Binder mutations against an SLH domain-containing protein

A tyrosine stands out from a helix of the target, an SLH domain-containing protein from Oscillatoriales, with small alanine, serine and glycine residues nearby. The starting minibinder, 80 residues long, lays two helices over this area. Every structure and binding effect described here is computed, and none has been measured.

Target sequence: MNIISGFPDGTFKPDQGLTRAQYAALLAKAFELAPRRDATNFKDVAADFWAKVAIEKANRGGFLAGYPDITFRPNQNLTRAQAVVSLVNGLQLGGGNPNSLSVYSDRALIPSFATAQVATATERKMVVNYPARDRFSPARDITRGEISALIYQTLVATNRTQPINSPYIV

Starting binder: DEVEELLRLIAILFLAMPEQDPNSKNYRKYMMIMRKAQNLLFDPDDAGGGDDDDDDDDDDDESKPSLEELQKAFEDLFKN

Computed backbone of the complex, before any changes:
């Protein structure tokens, strides 16, 4: 199904996810990715890969790390936990109080690598949960609507733009 | 700055969606505008090369809605 303009008949394609490479490209558009480290030469990112420069910038900026096997996995979908960790680490936001996670009924599912960053993002009003405010859903692939809202709330939290009022901002 | 405005449009539309009746005309307009803004932000056409028209803005394509068109559609949603 490639129909994007099917709304007259009531059908609509579900909100799409995005790959780690696509996320790196979005970061490069949305932020000044000042280098903080040397780039990793990832085994699975060729010199002519379309997102090579964006991946390098996101990696040098501390927004995206590779995996222990020195891969980036550019074509894997980004999860909600990965998105939050990326923004909190890349912007060097302070660690949050783990008690902030008590608002999430599914907090036990949050991986140990992400608990501090999700707590920080929660305290800073970056997290947007729909339809249930109390469900973080860490392992689910983040959708394009969700990453856009998360990045926008990150700009609000860093005083880069105006806040939005919504019951779904936790 | 165009990226920031696209993020804002998508964020507002995404956050407003739960308050809409999914059978309403407004819901369909919400989803349409959000989808078009996402397509513009996540532009998949760079490698394909099918849309070739030049304009005054490096990011615009005549076969795609401009940011200005999306902003007008967004404003019209909140006039009703």
């Amino acid at each position: 199904m490639n129909i994007i303009s099917g709304f007259p008949d009531g059908t609509f394609k579900p909100d799409q996810g995005l790959t780690r490479a696509q996320y790196a490209a979005l970061l490069a558009k949305a932020f000044e990715l000042a280098p903080r480290r040397d780039a990793t030469n990832f085994k699975d990112v060729a010199a002519d890969f379309w997102a090579k420069v964006a991946i390098e910038k996101a990696n040098r900026g501390g927004f995206l790390a590779g995996y222990p096997d020195i891969t980036f996995r550019p074509n894997q979908n980004l999860t909600r936990a990965q998105a939050v960790v990326s923004l909190v680490n890349g912007l060097q936001l302070g660690g949050g109080n783990p008690n902030s996670l008590s608002v999430y009924s599914d907090r036990a599912l949050i991986p140990s690598f992400a608990t501090a960053q999700v707590a920080t993002a929660t305290e800073r009003k970056m997290v947007v949960n729909y339809p249930a405010r109390d469900r973080f859903s860490p392992a689910r692939d983040i959708t394009r609507g969700e990453i856009s809202a998360l990045i926008y709330q990150t700009l609000v939290a860093t005083n880069r733009t105006q806040p939005i009022n919504s019951p779904y901002i936790v | 700055d165009e990226v920031e405005e696209l993020l804002r449009l998508i964020a507002i539309l995404f956050l407003a969606m739960p308050e809409q009746d999914p059978n309403s005309k407004n819901y369909r307009k919400y989803m349409m505008i959000m989808r078009k803004a996402q397509n513009l932000l996540f532009d998949p056409d760079d490698a394909g090369g099918g849309d070739d028209d030049d304009d005054d803005d490096d990011d615009d394509d005549e076969s795609k809605p401009s940011l200005e068109e999306l902003q007008k559609a967004f404003e019209d949603l909140f006039k009703n």

Each trial mutates the parent, meaning the best design so far, and is compared with it. Mutated residues always belong to the binder, and the residues they touch belong to the target.

What happens with L7->W and R35->Y? L7, in the binder's first helix, rests against the target's S148, I151 and Y152, while R35, in the second, only grazes P14 and Q16. Predicted binding is greatly reduced, and the parent stays. No reliable pose emerges. Tryptophan may be too large for the leucine's space, but the tyrosine could also be responsible.

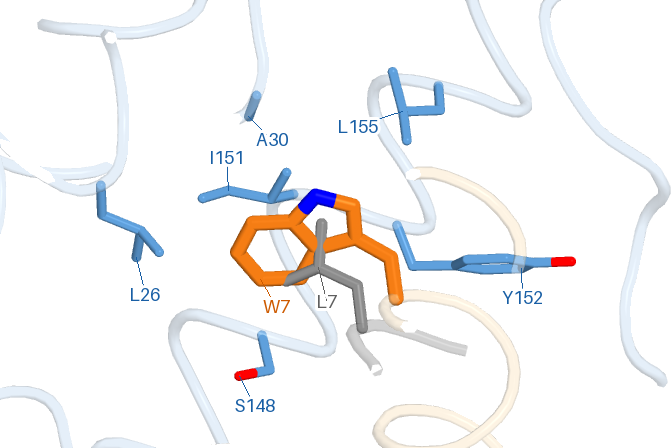
L7->W near the target's S148, I151 and Y152, with the old side chain gray, the new one orange and target residues blue. Dashes in these pictures mark polar contacts in a single prediction; the discussion ignores those that don't recur across predictions.

How do L15->Y and R35->H fare? L15, in the first helix, touches the target's S166 and I169, and R35 lies at the fringe by P14 and Q16. Predicted binding is essentially unchanged, so neither is kept. In a shifted pose, Y15 additionally reaches V128, A149 and I164 and hydrogen bonds to Q153, while H35 has no lasting partner. A wider set of contacts need not make a better design.

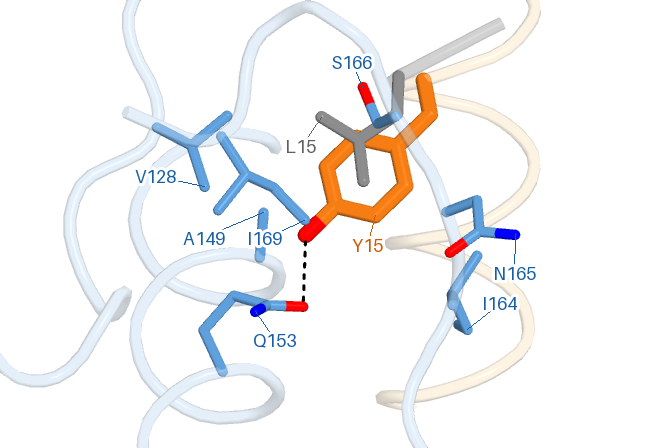
L15->Y with the target's V128, A149, Q153, I164, S166 and I169.

What about E19->K with F42->M? E19, in the first helix, brushes the target's P167, and F42, in the second, lies against L26, R144 and I147. The modelled interface improves, and this becomes the parent. The binder shifts, K19 has no consistent contact, and M42 keeps L26 and R144 but leaves I147. Flexible methionine may settle more easily than a rigid ring, though the charge reversal at 19 could matter as well.

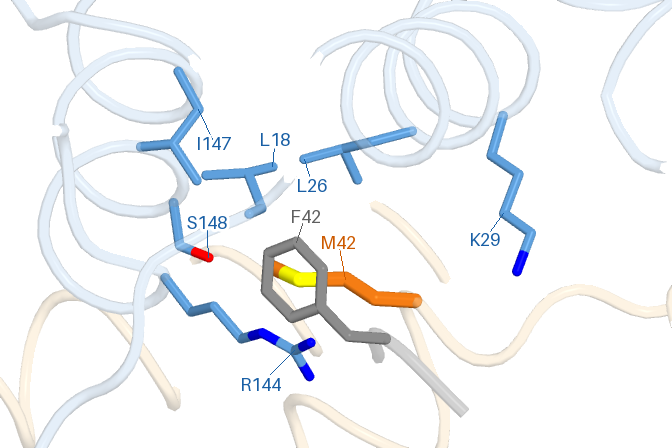
F42->M with the target's L26, R144 and I147.

What follows from L7->P and F14->M? L7 meets the target's S148, I151 and Y152, and F14, further along the same helix, covers Y130, G145 and E146. The pair is predicted to impair binding severely and is dropped. The model cannot place the binder with confidence. Proline lacks the backbone hydrogen a helix needs, which makes it the likelier culprit.

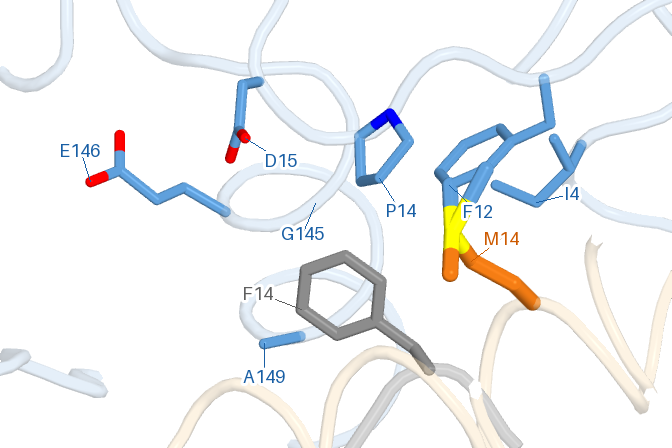
F14->M with target residues including G145, E146 and A149.

What do D45->I and G49->A do? Both positions lie in the loop after the binder's second helix, and neither holds a regular contact with the target. The variant ranks level with the parent, which stays. I45 now touches Q22, A25, L26 and W50 and makes a backbone hydrogen bond to Q22, while A49 stays free. The cost of pinning down a flexible loop may offset these contacts.

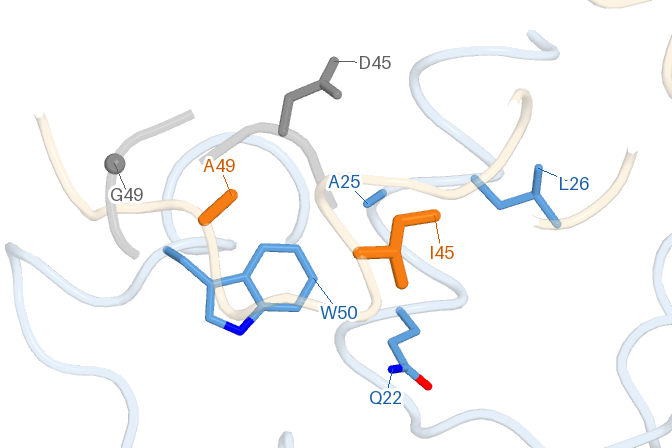
D45->I and G49->A, with the old binder laid onto the new pose beside the target's Q22, A25, L26 and W50.

How does the design respond to P18->W and D46->Y? P18, in the first helix, sits against the target's Y130 and Y168, and D46, in the loop, just reaches W50. Expected affinity is about the same, and neither is carried forward. The pose moves, with W18 meeting the same tyrosines, Y46 making a backbone hydrogen bond to the target's K29, and the binder's M42 picking up the target's L18. Position 18 seems to have room for a large ring without evident benefit.

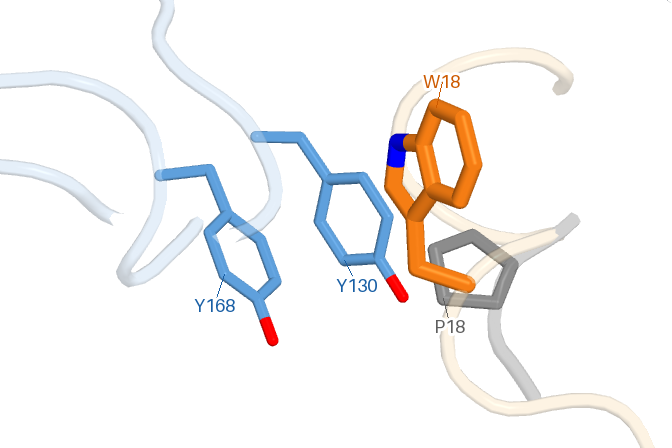
P18->W with the target's Y130 and Y168.

Where do L7->V and A11->D lead? L7 lies on the target's S148, I151 and Y152, and A11, a turn later, faces A149 and Y152. The design ranks far lower and is set aside. It has no dependable pose. Valine is shorter than leucine and less suited to a helix, and aspartate would push a charge against a largely nonpolar surface, so either could do the damage.

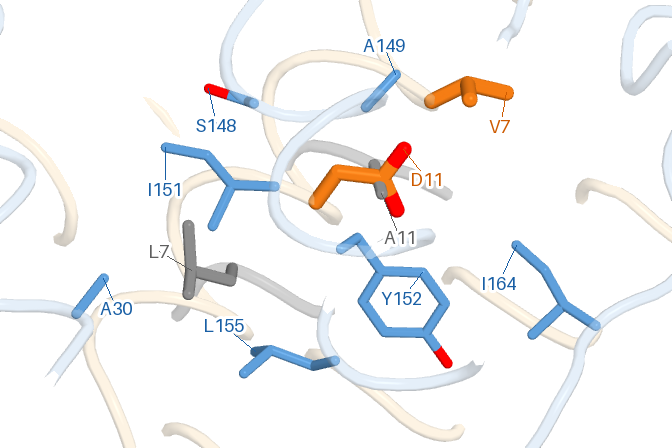
A11->D and L7->V with the target's S148, A149, I151 and Y152.

What comes of V3->M, A11->F, L15->T and L41->E together? In the first helix, V3 touches the target's K29 and A30, A11 touches A149 and Y152, and L15 touches S166. L41, in the second, leans on L26 and makes a backbone hydrogen bond to the target's K29. The set is expected to reduce affinity sharply, so the parent stands. No trustworthy pose remains. Crowding at 11 and a charge beside L26 are plausible causes, but neither is tested alone.

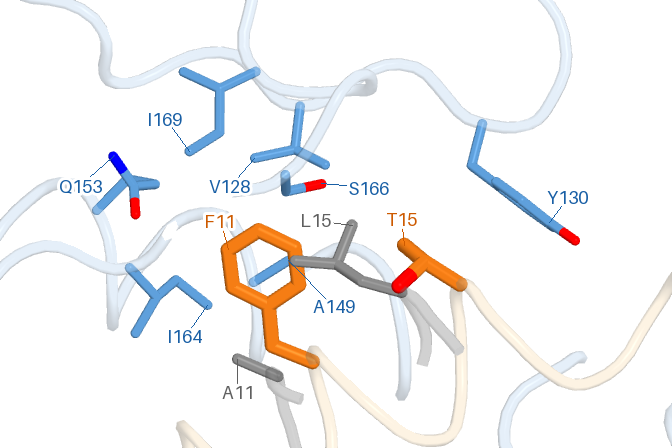
A11->F and L15->T with target residues including A149, I164 and S166.

What is the effect of E4->T and I12->E? Both are in the first helix. E4 initially hydrogen bonded to the target's T161, but in this parent only skims Y152, L155, R160 and T161, while I12 rests on I164. Predicted binding is improved, and both mutations enter the parent. T4 lightly touches Y152, L155 and T161, E12 still meets I164, and the binder's A11 loses Y152. These contacts do not explain the gain, although glutamate can lay its carbon stem on I164 while keeping its charge in water.

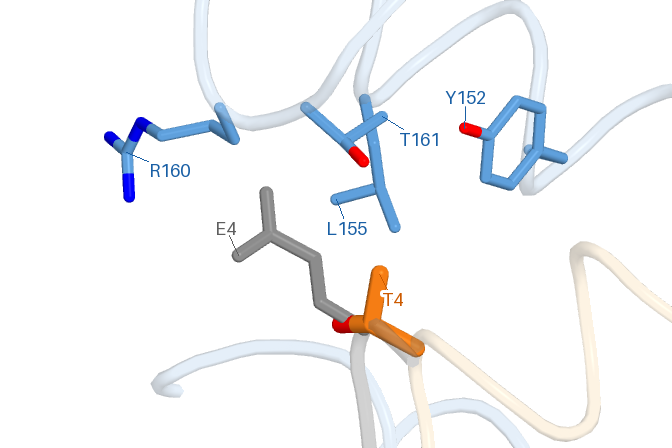
E4->T with the target's Y152, L155, R160 and T161.

How do V3->T and L15->A compare with this parent? V3 contacts the target's K29 and A30, and L15 now spans I164 and S166. The modelled interface deteriorates, and both are discarded. T3 keeps the same partners, but A15 retains only S166. As the pose shifts, the binder's R8, A11 and F14 gain I164, Y152 and V128 respectively. Less nonpolar surface at 3, at 15 or at both may outweigh those additions.

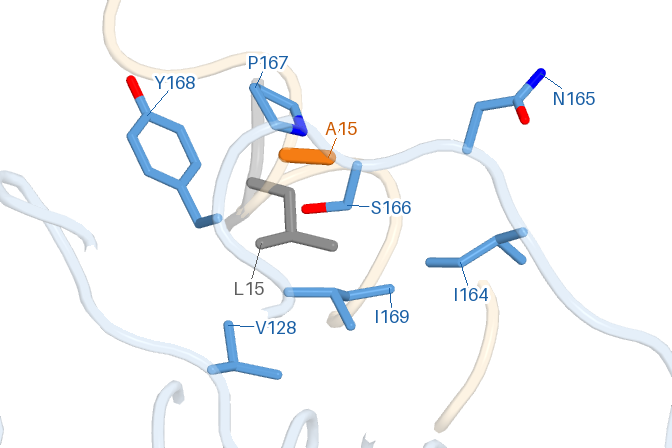
L15->A with the target's V128, I164, S166 and Y168.

What results from D1->S, F14->M, P18->A and G49->A? F14 lies over the target's Y130, G145 and E146, and P18 meets Y130 and Y168, while the loop residues D1 and G49 have no stable partners. The combination is expected to enhance affinity and becomes the parent. M14 and A18 inherit the same contacts, S1 and A49 remain free, and the binder's T4 and R8 gain Y152 and I164 respectively. Alanine may steady the helix and methionine may fit more closely, but no mutation can claim the credit alone. The result also points to L7->P as the trouble when F14->M appeared earlier.

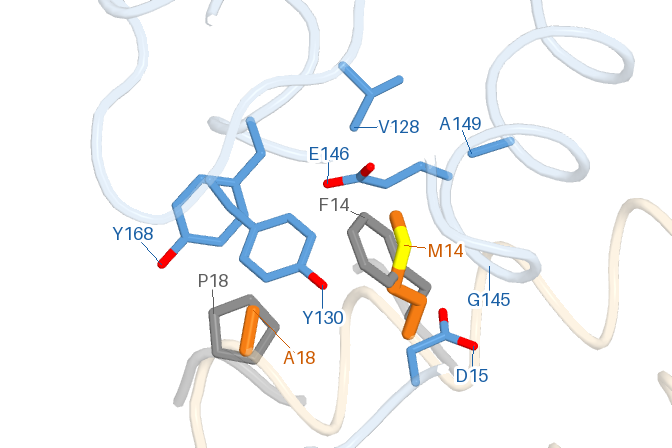
F14->M and P18->A with the target's Y130, G145, E146 and Y168.

What happens on making N23->G and G50->A? Both are loop residues with no sustained contact to the target. Predicted binding holds roughly steady, and the parent is retained. G23 brushes S5 and G6, and A50 finds no regular partner. Both probably lie too far out on the periphery to matter much.

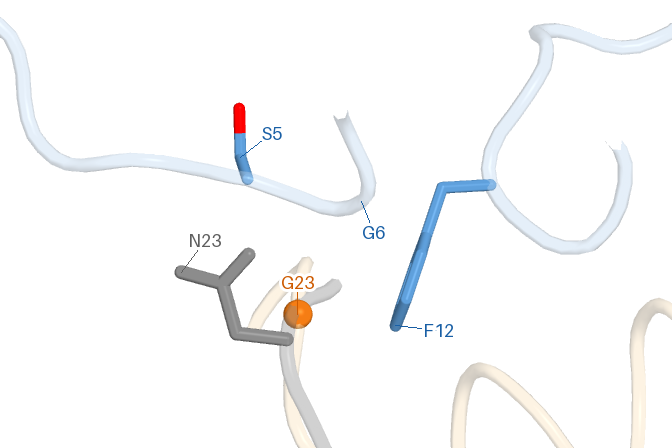
N23->G with the target's S5, G6 and F12.

What about L41->R with D43->N? L41 rests on the target's L26 and hydrogen bonds through its backbone to K29, which the loop residue D43 grazes. This variant ranks far below the parent and is not kept. Its placement is too uncertain to yield contacts. Arginine would bring positive charge near the target's K29 just as a negative charge is removed, and it is a poor partner for L26.

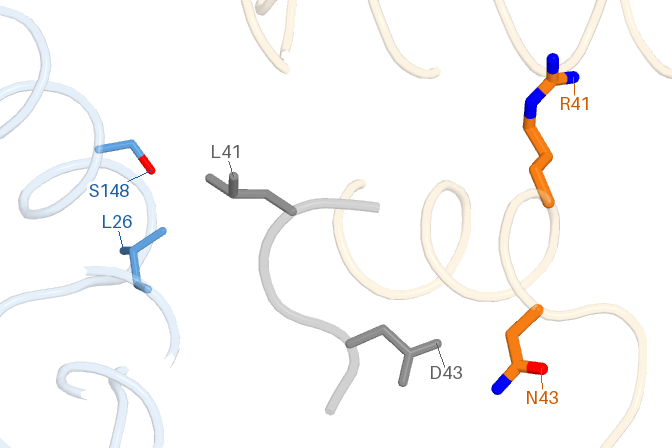
L41->R and D43->N, with the variant laid onto the earlier design's pose near the target's L26 and S148.

How do M34->I and R35->Y turn out? In the second helix, M34 touches the target's D15, and R35 skims K13, P14 and Q16. They are predicted to impair binding greatly, and the parent stays. The pose shifts, I34 lets go of the target, and Y35 settles on F7 and K13. The binder's K29 gains the target's I4 and its M32 gains I4 and F7, while its T4 loses Y152. Tyrosine may draw the binder into a poorer position. Both variants with Y35 fall steeply, unlike the one with H35, but each carries another mutation.

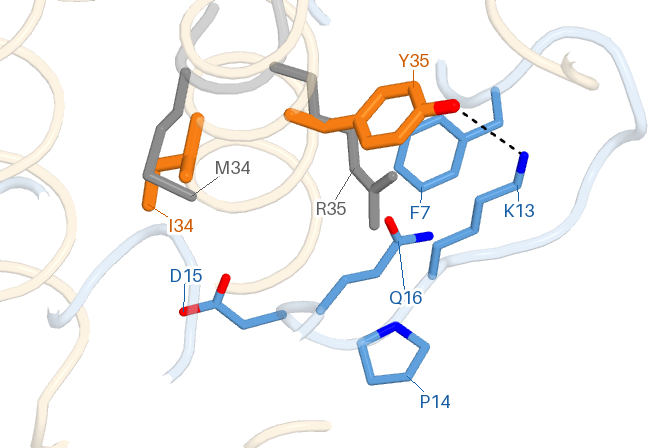
R35->Y and M34->I with the target's F7, K13, P14, D15 and Q16.

What do L7->M and L41->H bring? L7 sits against the target's S148, I151 and Y152, and L41 against L26, with its backbone bond to K29. Predicted binding is heavily reduced, so the pair is rejected. No convincing pose is found. Methionine is nonpolar but lacks leucine's branched shape, and histidine is more polar, so the fit could suffer at either site.

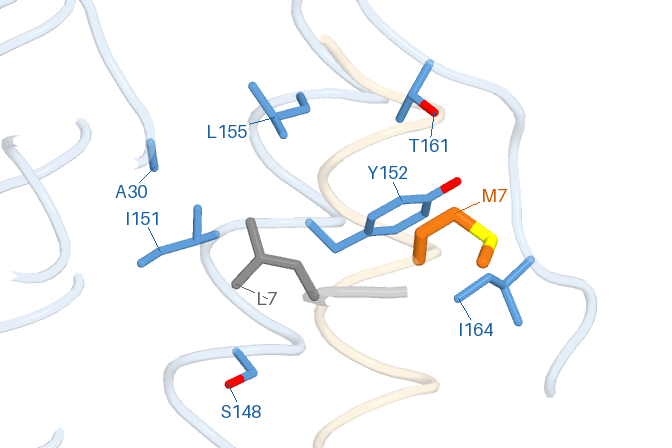
L7->M, with the variant laid onto the earlier design's pose near the target's S148, I151 and Y152.

The best design overall carries D1->S, E4->T, I12->E, F14->M, P18->A, E19->K, F42->M and G49->A. It ranks far higher than the start, and its predicted interface is confident.

Final binder: SEVTELLRLIAELMLAMAKQDPNSKNYRKYMMIMRKAQNLLMDPDDAGAGDDDDDDDDDDDESKPSLEELQKAFEDLFKN

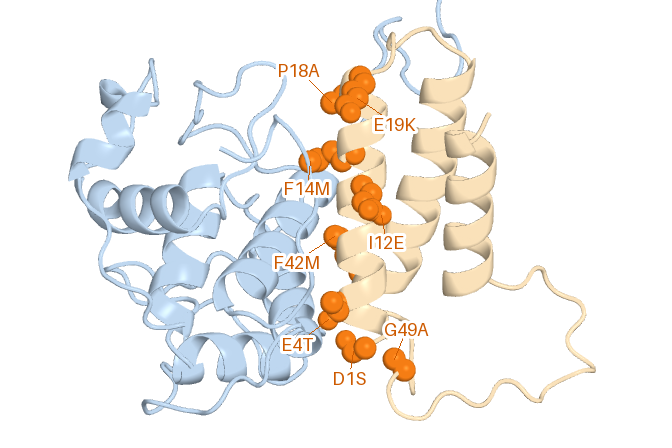
The whole final complex, with the target pale blue, the binder pale orange and side chains that differ from the start as orange spheres.

The predictions favor a first helix that lays mostly nonpolar side chains along the target: leucine at 7 against S148, I151 and Y152, isoleucine at 10 on S148, and a small alanine at 11 over A149. Valine at 3 beside K29 and A30 is worth keeping, as is a sizeable residue at 15 near S166. Methionine at 14 and alanine at 18 suit the patch around Y130. Polar residues serve at the edges, where the binder's T4 touches Y152, its E12 touches I164, and its R8 hydrogen bonds to Y152 and the backbone of Q162.

On the second helix, the predictions favor leucine at 41 against the target's L26, methionine at 42 against R144, and glutamine at 38 hydrogen bonding to D15. The binder's M34 also meets D15, and its Y27 and M31 cover P14. Every variant that replaces L7, A11 or L41 loses a reliable pose, though always in company with other mutations. Avoid proline at 7, bulk or charge at 11, charged or polar residues at 41, and tyrosine at 35, and expect little from extra contacts in the loops.